User: How does a binder grip a helical surface where greasy methionine and isoleucine side chains lie among charged lysines? The target is a tail assembly chaperone, and the binder is a 77-residue minibinder.

Target: MKKYKVIAKDNLEAPPHTWTKGLDYEVIEEDNKDYFTISSNEGAVNYFNSVKDITLENFDELEVGNLSRARELQIIKSALELDIVSQKECIEELKSKGKDFHPWVQWLDDSEKIHKKISIEYMNEMAKEKSL

Starting binder: MKISEIKVEDYKTEDELFEAFELIFELAMNDDSEENLELAIKKLEEILKRIKGDKELRKQVENNLKTLKQMLKRKRQ

Predicted starting complex, target first:
């Protein structure tokens, strides 16, 4: 049995069922059946698996059971934080030896800007996960 | 680490305030008890008062405060 969520790309009607653009709906697929189930605003509806691809063209799939976007960003953010520490240590070493560290200051500044953008995206993705 | 252990007054610059903001929000998302949500809201409001010139940071904190308040409202139902 496979369960996942999809988002309607547009307002859709197949009476008595409706779907509203931007809302999510649950899809259930079972290995031993020739149909799948999709929820609607009114309840649940079964469609033959033979029409699954064309039916679901009206929806965007949310990946379920895969690495979440928040988790991806957390890993990227953590790796960048370690690299920023390393960059700062490298700059301090060059300073202590009287060597040119100027090019590395720009690289550090860029890294810190990227880190801020990733941190904001991470927080936004965590909030999205809580609303589901 | 606990949200109660984060003293906003210890964060001086706007970059440091951003760090405190993210940490508080992350802790609240990982443990959304009513107590943690209330404390996170209080501390983010403290941070918001100290942001002076960074309009994007202010807007981001305001948006995250709305999320926390909505989560708290749902828990109290």
């Amino acid at each position: 049995m496979k369960k996942y969520k999809v988002i309607a790309k547009d307002n859709l009607e197949a009476p008595p069922h409706t779907w509203t653009k931007g809302l999510d709906y649950e899809v259930i697929e079972e290995d031993n059946k020739d149909y799948f189930t999709i929820s609607s605003n009114e309840g649940a509806v079964n469609y033959f698996n033979s029409v699954k691809d064309i039916t679901l063209e009206n929806f965007d799939e949310l990946e379920v059971g895969n690495l979440s976007r928040a988790r991806e960003l957390q890993i990227i953010k953590s790796a960048l934080e370690l690299d920023i520490v390393s960059q700062k240590e490298c700059i301090e070493e060059l300073k202590s030896k009287g060597k040119d560290f100027h090019p590395w200051v720009q690289w550090l500044d860029d890294s810190e800007k990227i880190h801020k953008k990733i941190s904001i995206e991470y927080m936004n993705e965590m909030a999205k996960e809580k609303s589901l | 680490m606990k949200i109660s252990e984060i003293k906003v007054e210890d964060y001086k610059t706007e970059d440091e305030l951003f760090e405190a903001f993210e940490l508080i929000f992350e802790l609240a998302m990982n443990d959304d008890s009513e107590e943690n949500l209330e404390l996170a809201i209080k501390k983010l409001e403290e941070i918001l008062k100290r942001i002076k010139g960074d309009k994007e940071l202010r807007k981001q904190v305001e948006n995250n405060l709305k999320t926390l308040k909505q989560m708290l409202k749902r828990k109290r139902q």

Advisor: It has to cover nonpolar surface while leaving polar groups a partner or access to water. Every structure and binding outcome here is a computed prediction, with nothing measured experimentally. Each round edits binder residues in the baseline, the best design so far.

User: Would changing Glu14 to Asp in helix 1 and Lys75 to Ala in helix 3 beat the baseline? Neither steadily touches the target.

Advisor: Probably not; they are predicted to be even. The replacements also make no lasting contact, so the starting design stays.

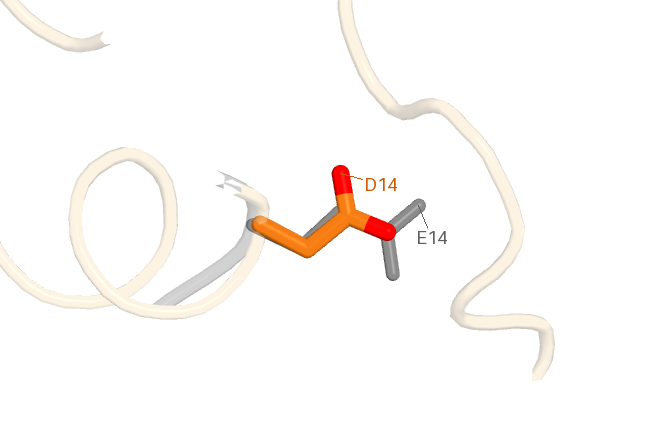
Binder Glu14 to Asp, old side chain gray and new orange, with target residues, otherwise blue, too distant to draw. In every panel, a dashed line is a polar contact in that particular model; a bond that most other predictions lack is treated as absent in the text.

User: Will Phe25 to Ser and Gln60 to Asn strengthen binding? Phe25, in helix 1, rests on target Met123 and Met126. Gln60, in helix 3, touches target Ile120 and hydrogen-bonds to Asn124.

Advisor: No, predicted binding is far weaker, with no reliable placement. Serine probably uncovers the methionines, and asparagine may lack reach.

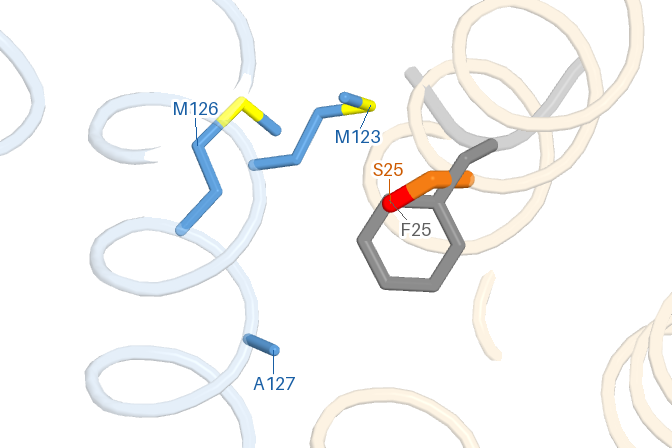
Binder Phe25 to Ser beside target Met123, Met126 and Ala127.

User: How does Glu22 to Lys with Gln60 to Lys compare? Glu22, in helix 1, forms a salt bridge with target Lys77, hydrogen-bonds to Ser119 and touches Met123.

Advisor: Its predicted affinity falls far short, and no convincing complex forms. Reversing the charge likely turns attraction to Lys77 into repulsion, though either edit could be responsible.

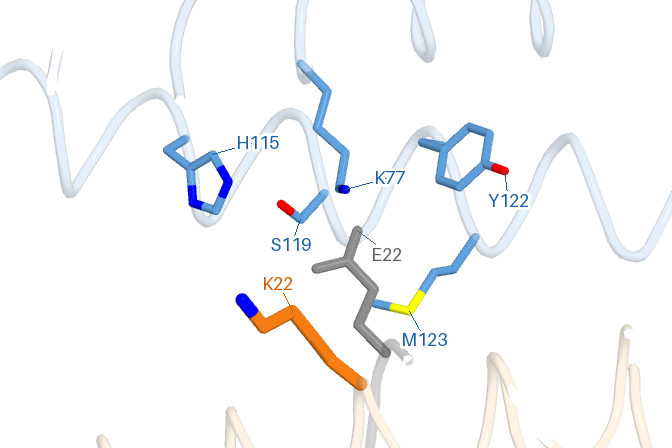
Binder Glu22 to Lys near target Lys77, Ser119 and Met123.

User: Would Phe18 to Asp with Phe21 to Trp win? Both helix 1 rings touch target Met123, and Phe18 also meets Lys116, Ser119 and Ile120.

Advisor: Probably not; it is predicted to trail badly, with its position unresolved. Burying aspartate's charge may be costly, and tryptophan may crowd the interface.

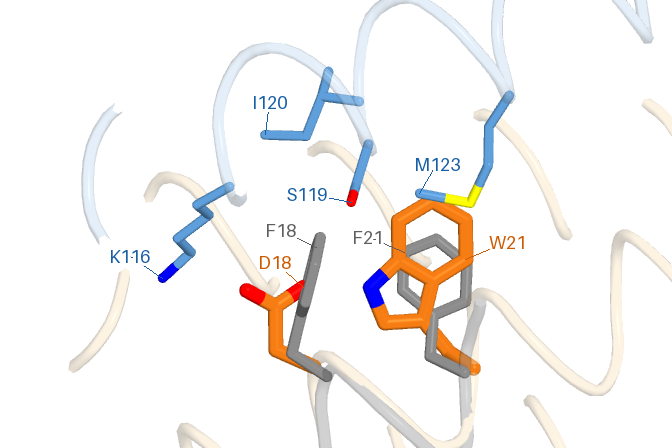
Binder Phe18 to Asp and Phe21 to Trp, overlaid on the baseline pose, near target Lys116, Ile120 and Met123.

User: Will Gln60 to Ser and Arg74 to Thr tighten binding? Gln60 spans target Ile120 and Asn124, while Arg74, in helix 3, grazes Ser131.

Advisor: No, modelled binding is much weaker. Ser60 keeps the hydrogen bond but loses Ile120, and Thr74 makes no steady contact. Binder Thr67 gains target Ala127, but binder Glu26 loses Tyr122 and Glu22 packs less against Lys77. Glutamine's length may matter alongside its hydrogen bond.

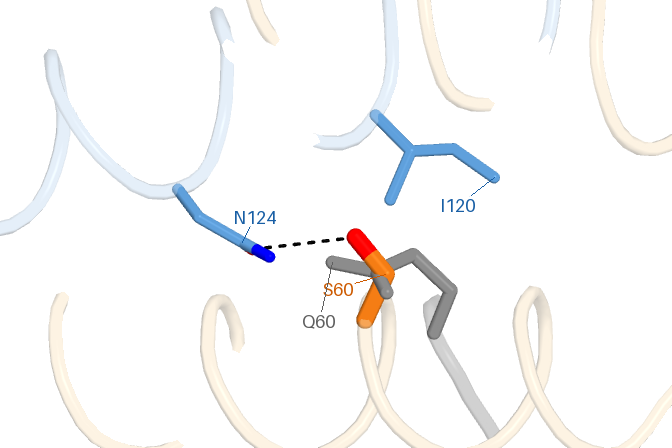
Binder Gln60 to Ser beside target Ile120 and Asn124.

User: How do Phe18 to Tyr, Glu22 to Asp and Phe25 to Met fare together? All three originals touch target Met123.

Advisor: They fall far below the baseline in predicted affinity, without a dependable binding mode. Even conservative edits alter geometry; shorter aspartate might miss target Lys77.

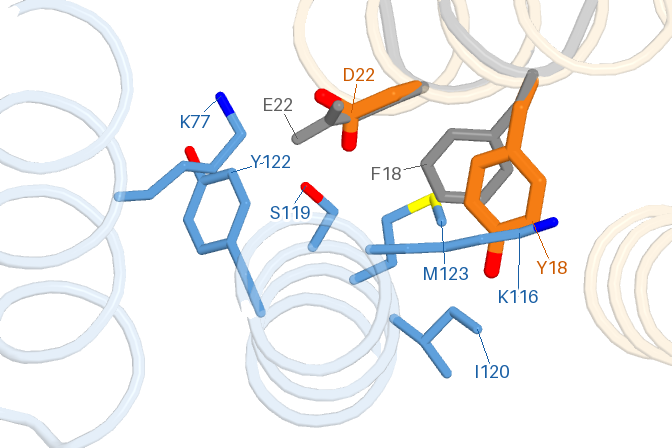
Binder Phe18 to Tyr and Glu22 to Asp, overlaid on the baseline pose, near target Lys77, Lys116 and Met123.

User: Would Glu26 to Lys with Met71 to Glu beat the baseline? Glu26, in helix 1, hydrogen-bonds to target Tyr122 and touches Met126. Met71, in helix 3, lies against target Lys130.

Advisor: Probably not; the prediction is far worse, with no clear docking. Lys26 may be repelled by nearby target Lys77, though the pair cannot isolate that.

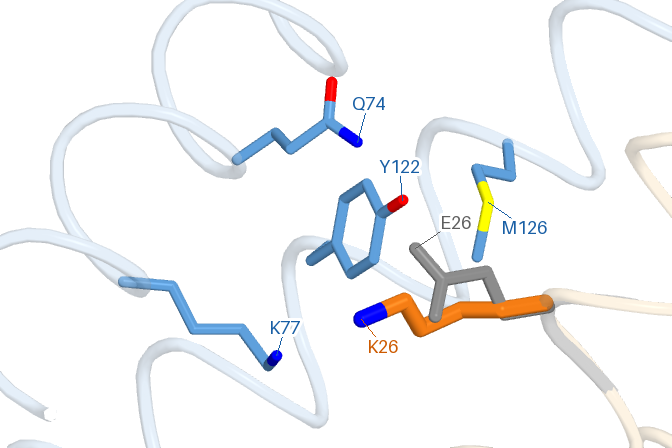
Binder Glu26 to Lys, overlaid on the baseline pose, near target Lys77, Tyr122 and Met126.

User: Will Asp54 to Ser, Gln60 to Tyr and Arg74 to Tyr grip harder? Asp54, in a loop, pairs with target Lys116; the others meet Ile120, Asn124 and, faintly, Ser131.

Advisor: No, the expected grip is far weaker and the placement uncertain. Serine cannot keep the salt bridge, and Tyr60 may be too bulky.

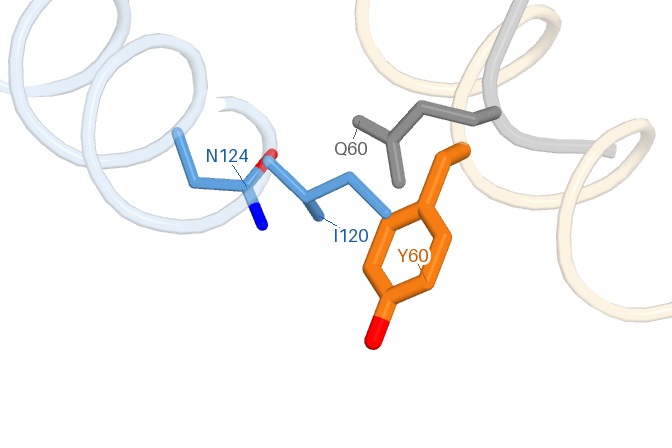
Binder Gln60 to Tyr beside target Ile120 and Asn124.

User: How do Lys7 to Asn, Phe21 to Tyr and Asn63 to Tyr compare? Phe21 touches target Met123; loop residue Lys7 and helix 3's Asn63 lack steady contacts.

Advisor: Predicted affinity falls short. Tyr21 keeps Met123, Tyr63 brushes target Asn124, and Asn7 stays clear. Binder Arg74 gains hydrogen bonds to the backbone of target Lys130 and Ser131, while binder Glu22 loses packing against Lys77. These mixed changes leave the decline unexplained.

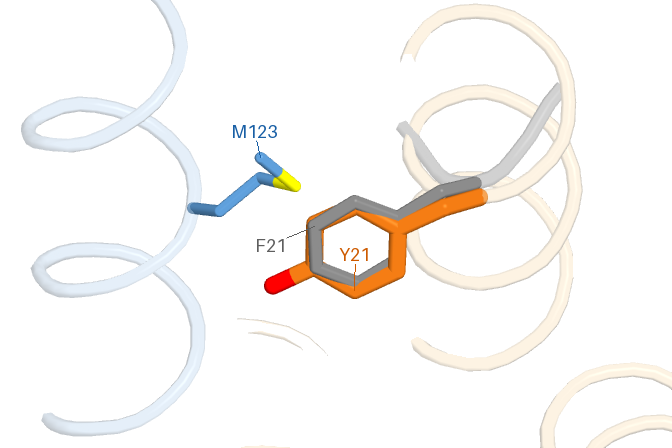
Binder Phe21 to Tyr beside target Met123.

User: Would Phe18 to Leu with Arg58 to Lys win? Phe18 touches target Lys116, Ser119, Ile120 and Met123; Arg58, in helix 3, has no steady partner.

Advisor: Most likely, yes. Predicted binding improves, and both edits enter the baseline. Leu18 keeps Lys116 and Ser119, while Lys58 stays clear. Binder Phe25, Glu56 and Gln60 gain packing against target Ala127, Ile120 and Asn124 respectively, although some contacts with Lys77 and Lys130 go. Smaller leucine may let the helices settle better.

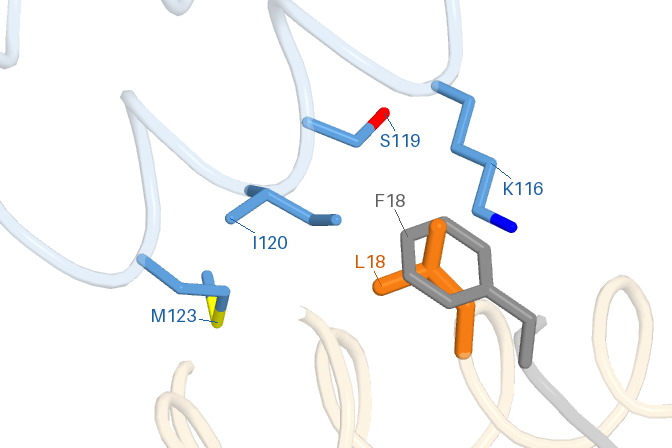
Binder Phe18 to Leu near target Lys116, Ser119, Ile120 and Met123.

User: Will Glu26 to Ile, Gln60 to Asn and Arg74 to Glu strengthen binding? Glu26 hydrogen-bonds to target Tyr122, Gln60 now meets Ile120, Met123 and Asn124, and Arg74 is free.

Advisor: No, computed binding is far weaker, with no trustworthy arrangement. Isoleucine cannot make that hydrogen bond, and asparagine may again be too short.

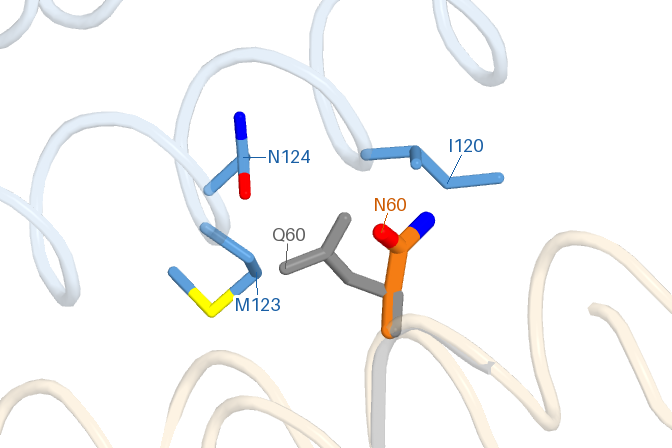
Binder Gln60 to Asn, overlaid on the baseline pose, near target Ile120, Met123 and Asn124.

User: How does Asn63 to Ser with Met71 to Glu compare? Asn63 now hydrogen-bonds to target Asn124, and Met71 touches Lys130.

Advisor: It closely matches the baseline's predicted affinity and is not kept. Binder Glu71 and Asp32 gain salt bridges to Lys130, but positions 60 and 63 lose their hydrogen bonds to Asn124. Gains and losses plausibly cancel.

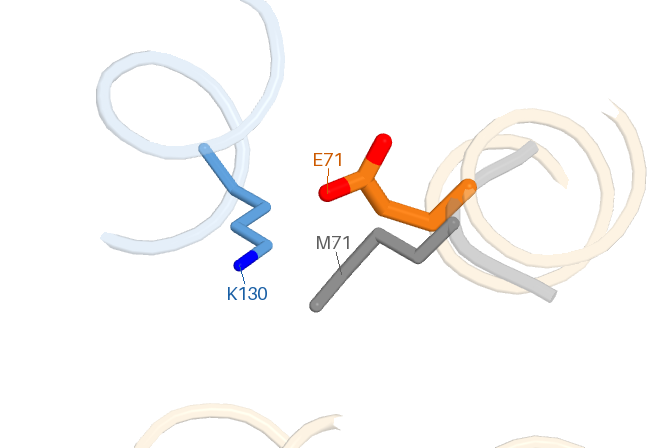
Binder Met71 to Glu beside target Lys130.

User: Would Phe21 to Leu, Leu57 to Val and Met71 to Glu beat the baseline? Phe21 meets target Met123, helix 3's Leu57 skims Ile120, and Met71 meets Lys130.

Advisor: Most likely, yes; predicted binding is stronger, and all three carry forward. Leu21 and Glu71 retain those partners, and Val57 grazes target Lys116. Binder Glu22 gains packing against target Lys77 and Tyr122, and binder Glu26 hydrogen-bonds to Gln74, while some contacts with Ser119 and Asn124 disappear. Smaller side chains may seat helix 1 better, but no single edit earns the credit.

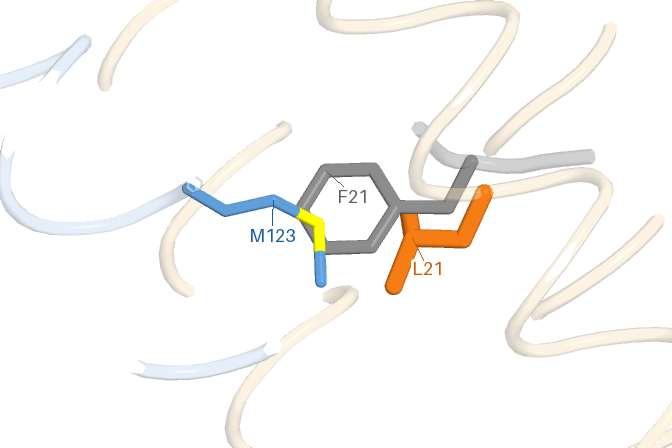
Binder Phe21 to Leu beside target Met123.

User: Will Phe25 to Val and Met29 to Glu tighten binding? Phe25 covers target Met123, Met126 and Ala127. Met29, in helix 1, touches Met126 and Lys130, with a backbone hydrogen bond to the latter.

Advisor: No, predicted binding is much weaker, and no reliable complex emerges. Both edits probably strip nonpolar cover from Met126.

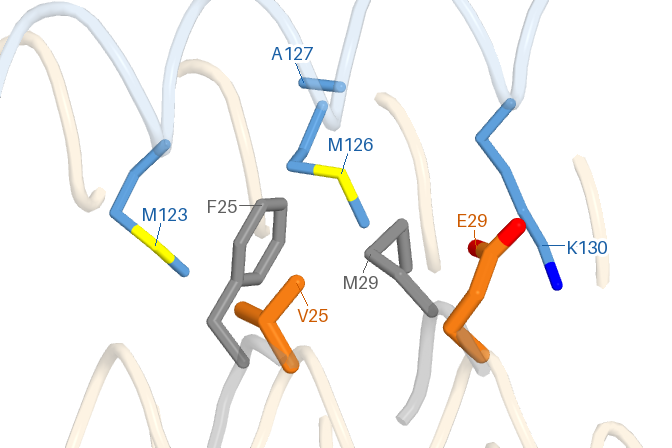
Binder Met29 to Glu and Phe25 to Val near target Met123, Met126 and Lys130.

User: How do Lys49 to Pro in helix 2, plus Ile51 to Val and Gly53 to Lys in the following loop, compare? None steadily contacts the target.

Advisor: Predicted affinity is about equal, so the baseline stays. The replacements remain off the interface, which may explain why even helix-breaking proline is tolerated.

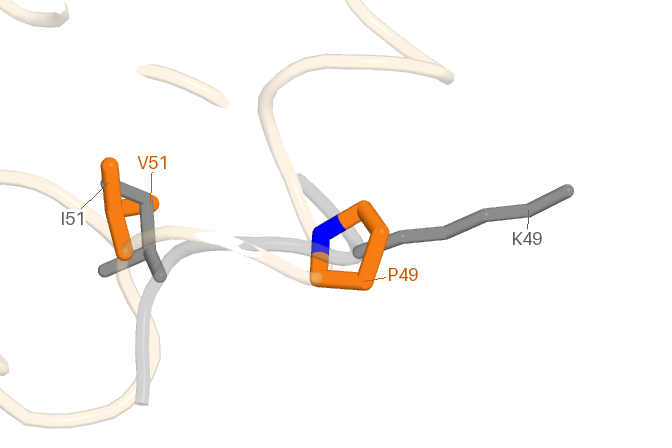
Binder Lys49 to Pro and Ile51 to Val, with no target residue close enough to draw.

User: Would Glu22 to Ile with Met29 to Asp win? Glu22 pairs with target Lys77 but also sits near like-charged Glu81; Met29 covers Met126 and Lys130.

Advisor: Probably not; it is predicted to fall far short, without a settled position. Losing the salt bridge and methionine packing likely outweighs any relief from repulsion.

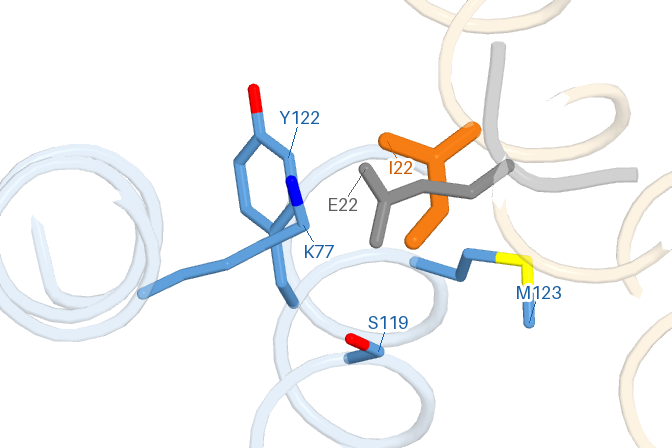
Binder Glu22 to Ile near target Lys77, Ser119, Tyr122 and Met123.

User: Will Glu56 to Arg, Gln60 to Tyr and Glu71 to Tyr grip harder? Along helix 3, Glu56 touches target Ile120, Gln60 meets Ile120, Met123 and Asn124, and Glu71 touches Lys130.

Advisor: No, the modelled grip is far weaker, and docking is uncertain. Tyr60 may crowd the site, and Arg56 may repel target Lys116.

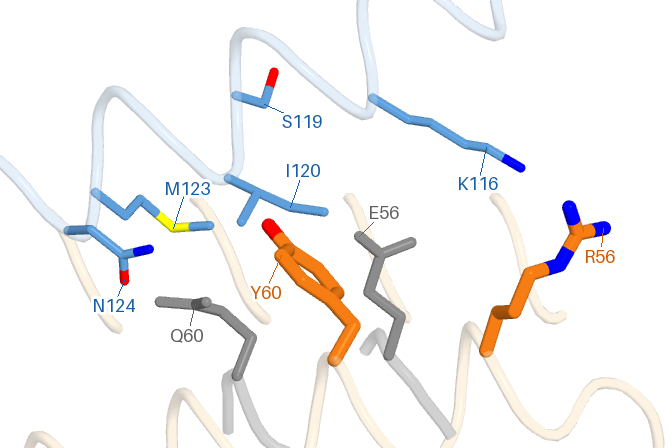
Binder Gln60 to Tyr and Glu56 to Arg near target Lys116, Ile120 and Asn124.

User: How does Glu22 to Phe with Asn64 to Tyr compare? Glu22 bonds with target Lys77 and Ser119, while Asn64, in helix 3, brushes Met123.

Advisor: Expected affinity is far lower, with no credible placement. Phenylalanine cannot supply those polar bonds, and either ring might crowd the interface.

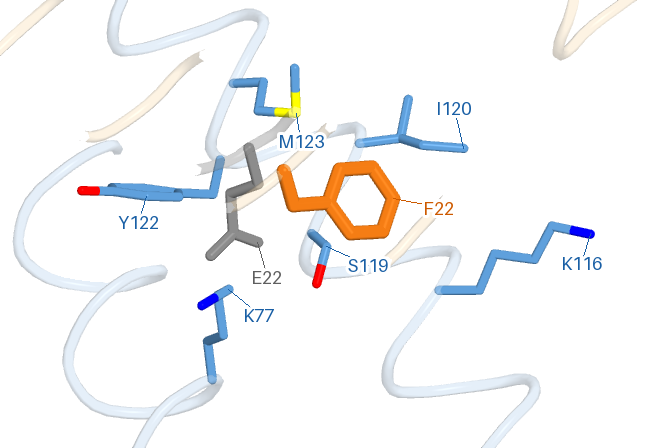
Binder Glu22 to Phe near target Lys77, Ser119, Tyr122 and Met123.

User: Would Met29 to Asp with Glu56 to Ile beat the baseline? Met29 rests on target Met126 and Lys130, and Glu56 on Ile120.

Advisor: Probably not; predicted binding is far poorer and the complex unresolved. A short, charged side chain likely covers Met126 badly, though Ile56 may contribute.

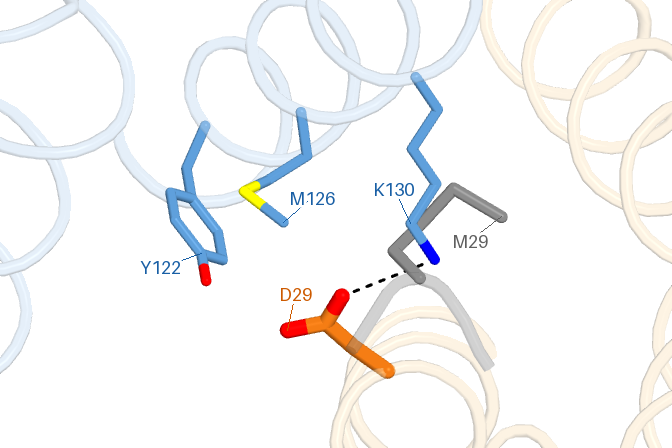
Binder Met29 to Asp near target Tyr122, Met126 and Lys130.

User: Which design comes out best, and what does this target want?

Advisor: The best carries Phe18 to Leu, Phe21 to Leu, Leu57 to Val, Arg58 to Lys and Met71 to Glu. It is predicted to bind far better than the start, with a confidently modelled interface.

Final binder: MKISEIKVEDYKTEDELLEALELIFELAMNDDSEENLELAIKKLEEILKRIKGDKEVKKQVENNLKTLKQELKRKRQ

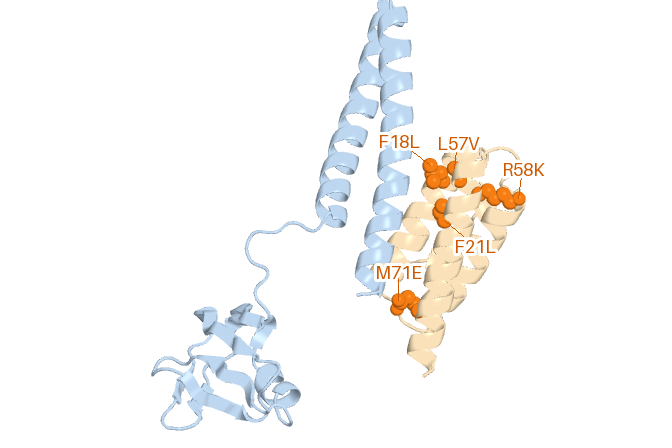
The final complex, target pale blue and binder pale orange, with side chains that differ from the start as orange spheres.

The predictions favor a nonpolar stripe on binder helix 1: leucines at 18 and 21 against target Lys116 and Met123, then Phe25 and Met29 over target Met123, Met126, Ala127 and Lys130. Beside it they favor long polar side chains, with binder Glu22 reaching target Lys77 and Ser119, Glu26 reaching Gln74 and Tyr122, and Gln60 lying across Ile120 to reach Asn124. At the edges, binder Asp54 and Asp32 pair with target Lys116 and Lys130, and position 71 accepts methionine or glutamate.

They disfavor replacing binder Glu22, Glu26 or Gln60, shrinking Phe25, enlarging the rings at 18 or 21, and putting acids at 18 or 29. Because these edits all come in combinations, each preference remains an inference.